A nanobody against a Brevundimonas RelE/ParE family toxin

How can a binder cover a surface where small alanines, aromatic rings and prolines lie among acids and amides? It must bury the nonpolar groups without stranding the polar ones. That is the problem posed by this site on a type II toxin-antitoxin system RelE/ParE family toxin from an unclassified Brevundimonas. All structures and binding outcomes here come from a structure prediction model, not from measurement.

Target: MEIASIRHKALRQFAETGRSKGLPAALVGRLTNILAYIDAIATEDELLFPPNFGAHRLTGDRAGVWSLVLTRNWRLTFRVTPDLEIEDMDLEDYH

Starting nanobody: EVQLQESGGGLVQAGGSLRLSCAASGSSSPILVAGWYRQAPGKQREVVAVIFIDGETDYVDSVKGRFTISRDNAKNTVYLQMNSLKPEDTAVYYCNVKLEGQTKPAEWGKGTLVTVSS

Numbering is sequential along each chain. Substitutions are always in the binder, and each variant is built on and compared with the incumbent, the best design so far. At the start, the binder's CDR1 meets target Ala36, its CDR2 and framework cover target Phe49 and nearby residues, and its Lys98 forms a salt bridge with target Asp39.

What does p.Val33Glu do in CDR1? Prediction: the variant scores far below the starting design. Valine rests against target Ala36, whereas glutamate yields no reliable pose. A carboxylate is probably costly to bury against a methyl group.

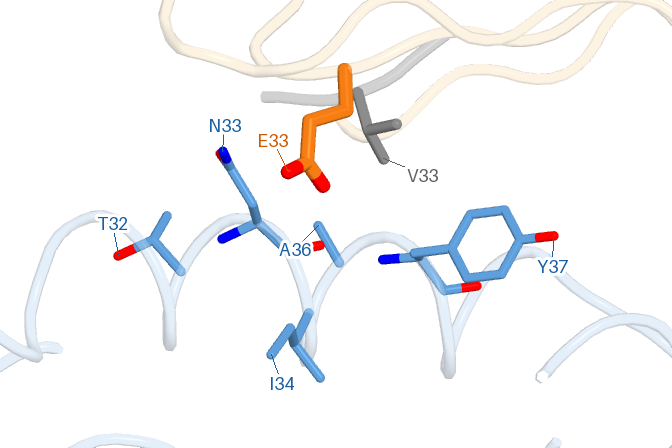
Substitution p.Val33Glu, laid onto the earlier pose, near target Asn33, Ala36 and Tyr37, with the old side chain gray, the new one orange and target residues blue. The close-ups each come from a single predicted structure, whose polar contacts are dashed; the description keeps to bonds found in a majority of the models.

How does p.Val33Phe/p.Pro105Ser fare? Prediction: affinity rises sharply, and this becomes the incumbent. Binder Phe33 reaches beyond target Ala36 to Asn33 and Tyr37. In CDR3, Ser105 hydrogen-bonds to target Asp39, which proline only grazed. The pose shifts, and binder Lys98 gives up its salt bridge. Broader nonpolar cover and the new hydrogen bond may both help, but their effects are not separated.

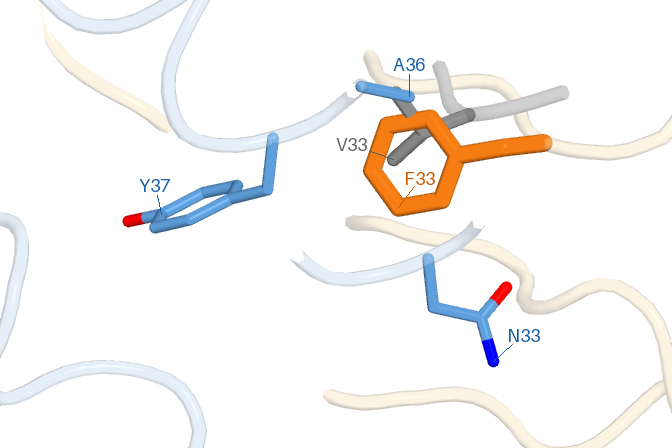
Substitution p.Val33Phe with target Asn33, Ala36 and Tyr37.

What follows from p.Phe52Leu in CDR2? Prediction: it is strongly deleterious. The ring lies against target Asn33, Pro50 and Phe53, and with leucine the model cannot place the binder confidently. In this background, the ring's contacts may be needed to settle the pose.

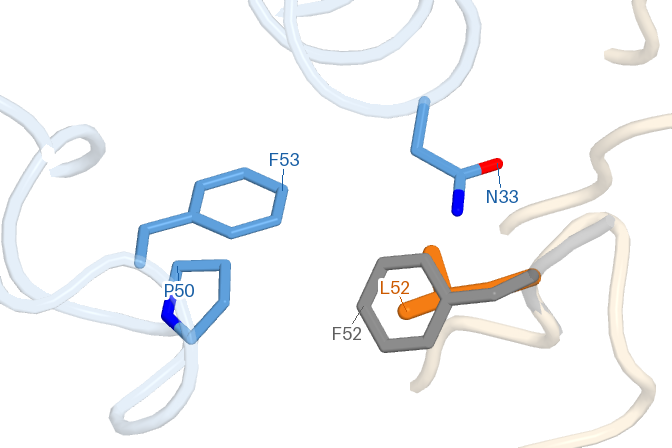
Substitution p.Phe52Leu with target Asn33, Pro50 and Phe53.

What about p.Asp58Gly/p.Ser105Gly? Prediction: the variant is much less likely to bind. In CDR2, Asp58 spans target Phe49, Pro50 and Pro51, while glycine only brushes Phe49. Binder Gly105 still bonds to target Asp39 through its backbone, but binder Ile53 loses its hold on target Gly29 and Asn33. Lost surface and added flexibility could both contribute.

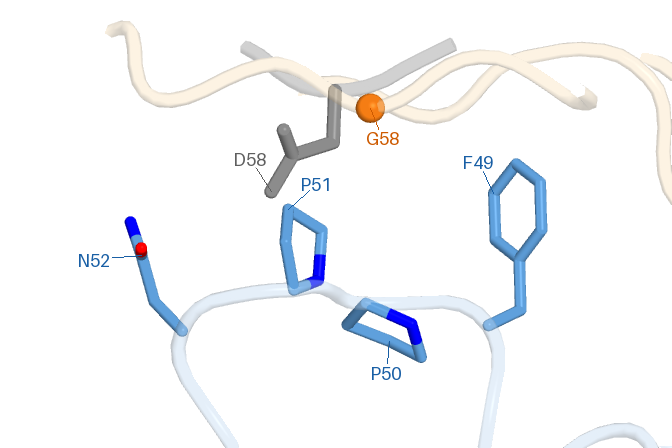
Substitution p.Asp58Gly with target Phe49, Pro50, Pro51 and Asn52.

How does the model rate p.Phe33Arg/p.Lys98Tyr? Prediction: far below the incumbent. Both original side chains touch target Ala36, and the variant has no dependable pose. Arginine may bring an unwelcome charge, as glutamate did, though the bulky tyrosine in CDR3 could also be responsible.

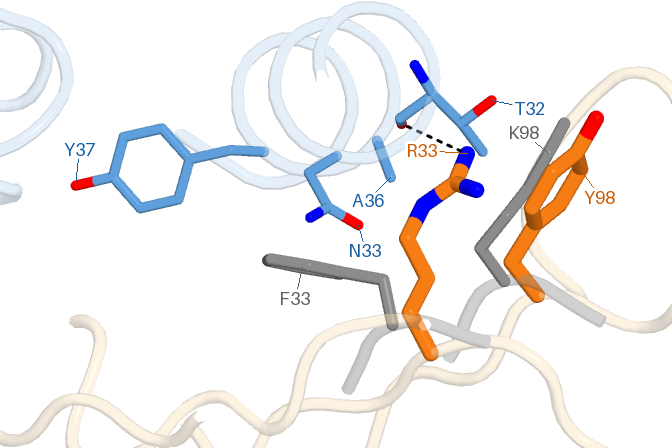
Substitutions p.Phe33Arg/p.Lys98Tyr with target Thr32, Asn33, Ala36 and Tyr37.

What comes of p.Val50Ile/p.Asp58Ser, both in CDR2? Prediction: affinity falls steeply. Isoleucine keeps valine's contacts with target Tyr37 and Phe49 and adds Pro50, but serine retreats from both target prolines. Binder Ile53 again loses its backbone hydrogen bond to target Asn33. A small residue at 58 is a suspect, though it is not isolated.

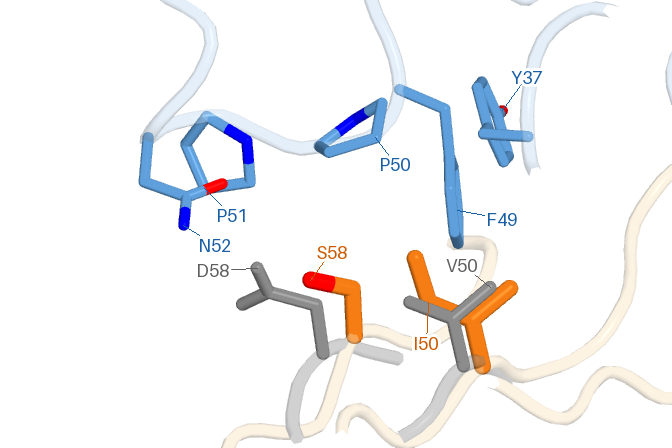
Substitutions p.Val50Ile/p.Asp58Ser with target Tyr37, Phe49, Pro50, Pro51 and Asn52.

What is the effect of p.Asp58Phe? Prediction: it is beneficial and joins the incumbent. The ring keeps target Phe49 and Pro51 and exchanges Pro50 for Asn52, while binder Val47 gains contact with target Glu46. An aromatic face plausibly suits this loop of rings better than a carboxylate does.

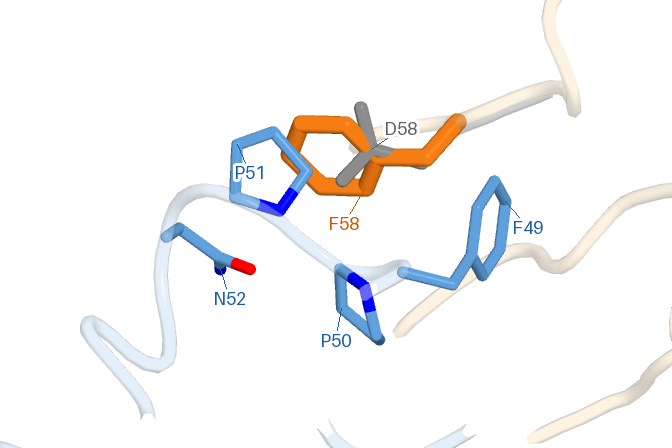
Substitution p.Asp58Phe with target Phe49, Pro50, Pro51 and Asn52.

Where does p.Ile53Leu/p.Tyr59Ile, in CDR2, rank? Prediction: far below the incumbent. Binder Ile53 nestles against target Gly29, Thr32 and Asn33, with a backbone hydrogen bond to the last, whereas leucine makes no lasting contact. Position 59 only skims target Phe49 either way. Isoleucine's branching near the backbone may therefore matter at 53.

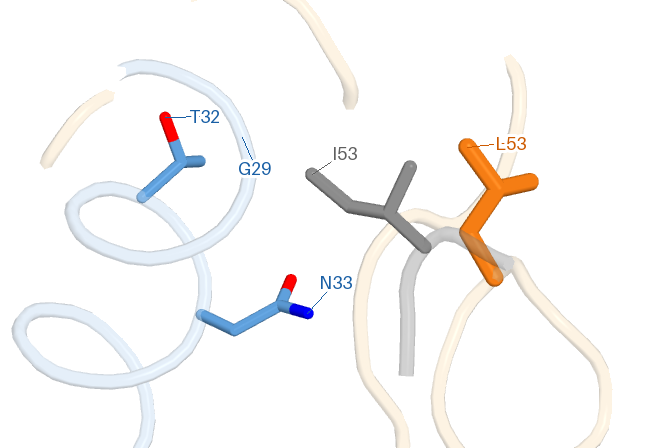
Substitution p.Ile53Leu with target Gly29, Thr32 and Asn33.

What happens with p.Phe33Tyr/p.Phe58Leu? Prediction: the pair is unfavorable. Binder Tyr33 retains target Ala36 and Tyr37. Binder Leu58 keeps target Phe49 but trades Pro51 and Asn52 for Pro50, and binder Val50 slips off Phe49. Poorer cover of the loop is a possible cause, as is the added hydroxyl at 33.

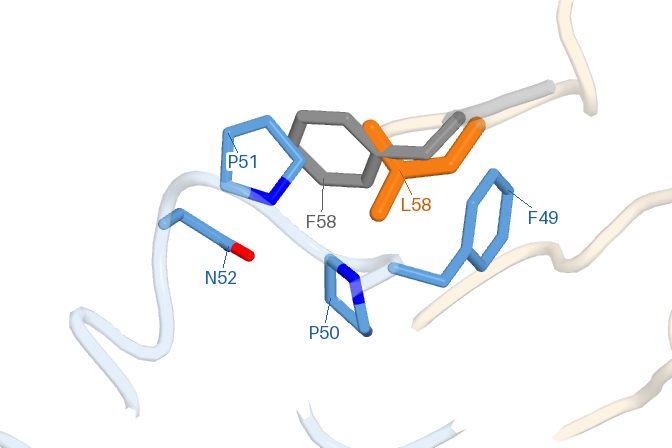
Substitution p.Phe58Leu with target Phe49, Pro50, Pro51 and Asn52.

How does p.Asn96Met, at the base of CDR3, compare? Prediction: affinity drops greatly. Both side chains touch target Ala40, but the pose shifts, moving binder Phe33 from target Ala36 to Ala40. The longer methionine may disturb a close fit against the helix.

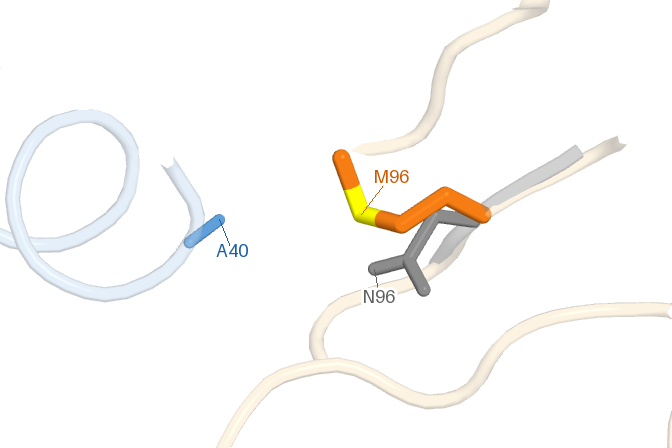
Substitution p.Asn96Met with target Ala40, the old binder laid onto the new pose.

What does the model make of p.Phe52Ser/p.Tyr59Ile? Prediction: the pair is highly unfavorable. The binder adopts a different pose, in which Ser52 merely grazes target Gly18 and Ile59 has no stable contact. Serine is probably too small and polar to replace the ring against target Asn33, Pro50 and Phe53, although the second substitution clouds this inference.

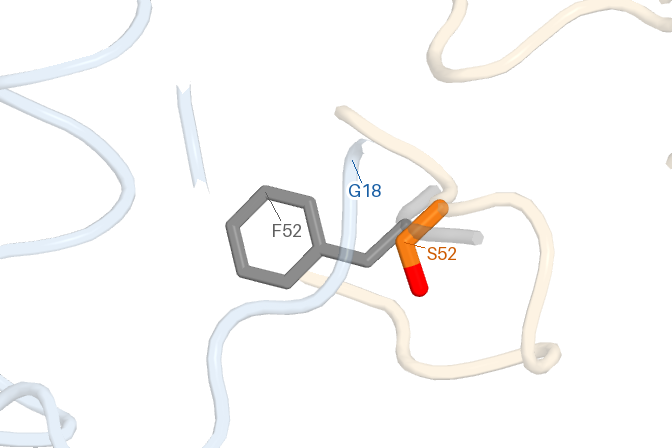
Substitution p.Phe52Ser with target Gly18, the old binder laid onto the new pose.

What does p.Glu56Asp do in CDR2? Prediction: the variant scores far below the incumbent. Glutamate lightly touches target Asn52, and the shorter aspartate makes no steady contact. Binder Val47 also leaves target Tyr37. These modest changes do not explain so large an effect.

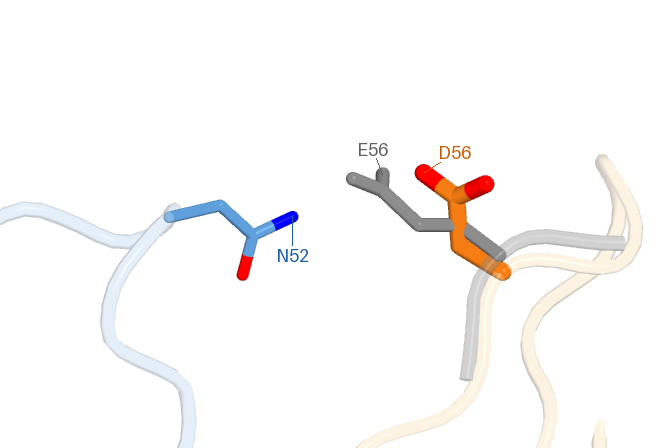
Substitution p.Glu56Asp with target Asn52.

How does p.Phe52Leu fare on the present incumbent? Prediction: affinity rises greatly, and the substitution is carried forward. Leucine keeps target Asn33 and Phe53 and releases Pro50, which binder Phe58 takes up. The only difference from the earlier attempt is phenylalanine instead of aspartate at 58, so the two positions appear coupled. With a ring at 58 holding the loop, a smaller neighbor may let both fit better.

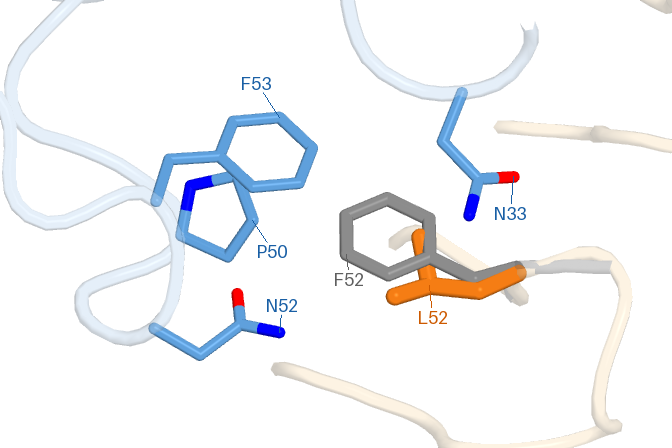
Substitution p.Phe52Leu with target Asn33, Pro50, Asn52 and Phe53.

What follows from p.Leu52Ile/p.Tyr59Gln? Prediction: binding becomes much less likely. Binder Ile52 keeps target Asn33 but loses Phe53, while position 59 remains at the fringe of target Phe49. Leucine branches farther from the backbone, which may give it the needed reach, though glutamine's share is unknown.

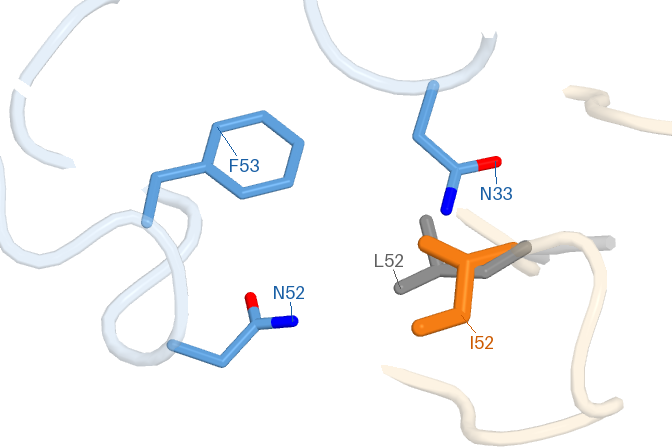
Substitution p.Leu52Ile with target Asn33, Asn52 and Phe53.

What about p.Asn96Tyr/p.Ser105Ala? Prediction: the pair is deleterious. Binder Tyr96 extends from target Ala40 to Ala36 and Asp39, hydrogen-bonding to the acid. Alanine, however, forfeits the serine's bond to that same acid, and binder Phe33 loses target Asn33. Either bulk at 96 or the missing hydroxyl at 105 could outweigh the gains.

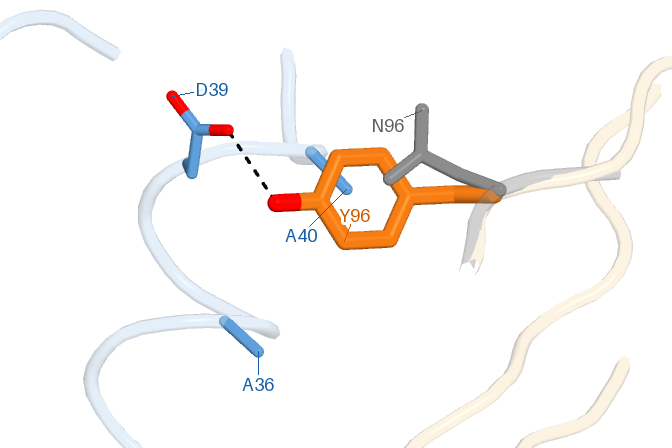
Substitution p.Asn96Tyr with target Ala36, Asp39 and Ala40.

Where does p.Phe58Met rank? Prediction: below the incumbent. Methionine keeps target Phe49 and Pro50 but swaps Asn52 for Pro51, and binder Leu52 loses target Phe53. A flexible chain may support this cluster less well than a rigid ring.

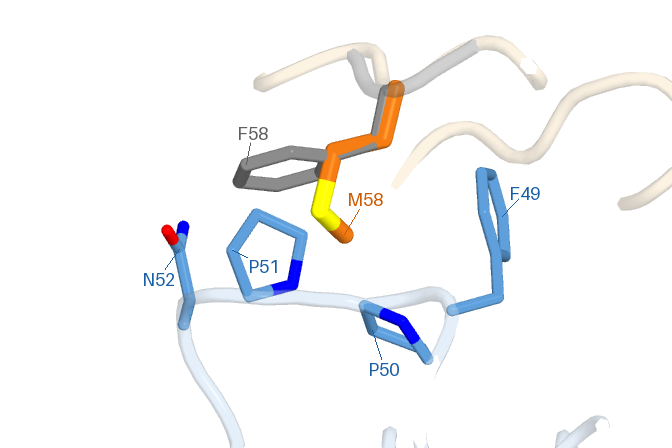
Substitution p.Phe58Met with target Phe49, Pro50, Pro51 and Asn52.

What is the effect of p.Phe58Tyr? Prediction: affinity falls. Tyrosine retains target Phe49, Pro50 and Asn52, adds Pro51, and hydrogen-bonds to Asn52. The contacts alone do not account for the decline. Perhaps the new bond fails to repay the cost of stripping water from the hydroxyl.

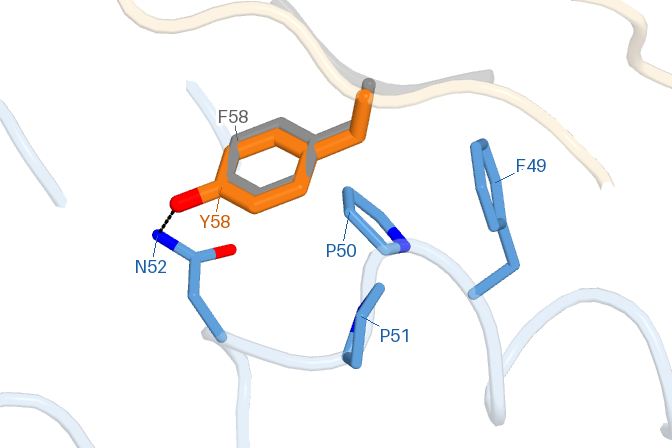
Substitution p.Phe58Tyr with target Phe49, Pro50, Pro51 and Asn52.

How does p.Phe58Trp compare? Prediction: it is strongly unfavorable. The indole touches target Pro50, Pro51 and Asn52 but leaves Phe49, as does binder Val50. Binder Arg45 also loses its hydrogen bond to the backbone of target Ala40. The larger ring seems to pry its neighbors away.

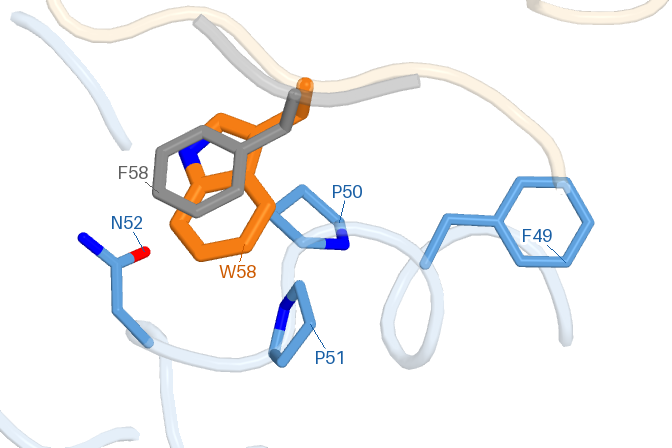
Substitution p.Phe58Trp with target Phe49, Pro50, Pro51 and Asn52.

What comes of p.Tyr59Ser? Prediction: it is neutral, and the incumbent stays. Both residues only skim target Phe49. This tolerance suggests, without proving, that the earlier losses involving position 59 arose mainly from the accompanying substitutions at 52 and 53.

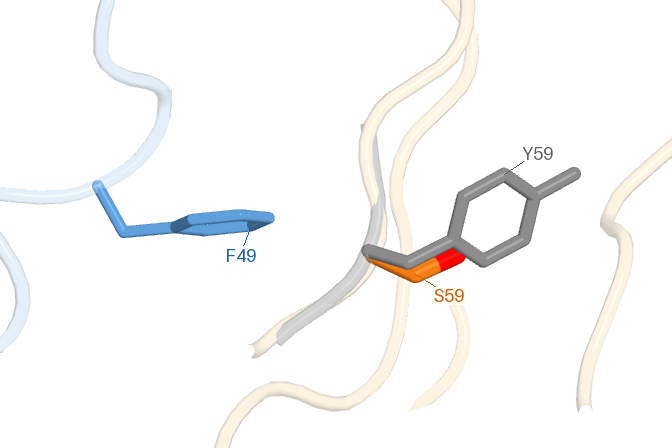
Substitution p.Tyr59Ser with target Phe49.

The best design overall carries p.Val33Phe/p.Phe52Leu/p.Phe58Leu's parent residue Phe58 and Ser105; written against the start, it is p.Val33Phe/p.Phe52Leu/p.Asp58Phe/p.Pro105Ser. It scores far above the starting nanobody, with a confidently predicted interface.

Final nanobody: EVQLQESGGGLVQAGGSLRLSCAASGSSSPILFAGWYRQAPGKQREVVAVILIDGETFYVDSVKGRFTISRDNAKNTVYLQMNSLKPEDTAVYYCNVKLEGQTKSAEWGKGTLVTVSS

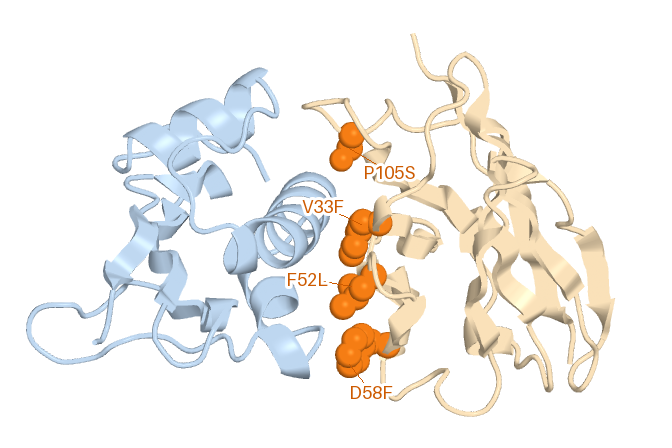
The whole final complex, with the target pale blue, the binder pale orange and side chains that differ from the start as orange spheres.

What, then, does this target want? Along its helix, the predictions favor phenylalanine at binder position 33, covering target Asn33, Ala36 and Tyr37, and isoleucine at 53, beside target Gly29 and Thr32. They favor a compact asparagine at binder 96 against target Ala40 and a serine at 105 bonding to target Asp39. Of these, the preferences at 33, 53 and 105 rest largely on paired substitutions.

Over the target's Phe49 to Phe53 stretch, the predictions favor phenylalanine at binder 58, with binder Val47, Val50 and Val60 completing the nonpolar cover of Phe49. Leucine is preferred at binder 52, but only with the ring at 58 in place. Binder Glu56 is best kept, for reasons that remain unclear, while position 59 tolerates serine. The model argues against charge at 33, tiny residues at 52 or 58, anything larger than phenylalanine at 58 and extra bulk at 96. It also gives no assurance that an added contact or hydrogen bond will improve a design.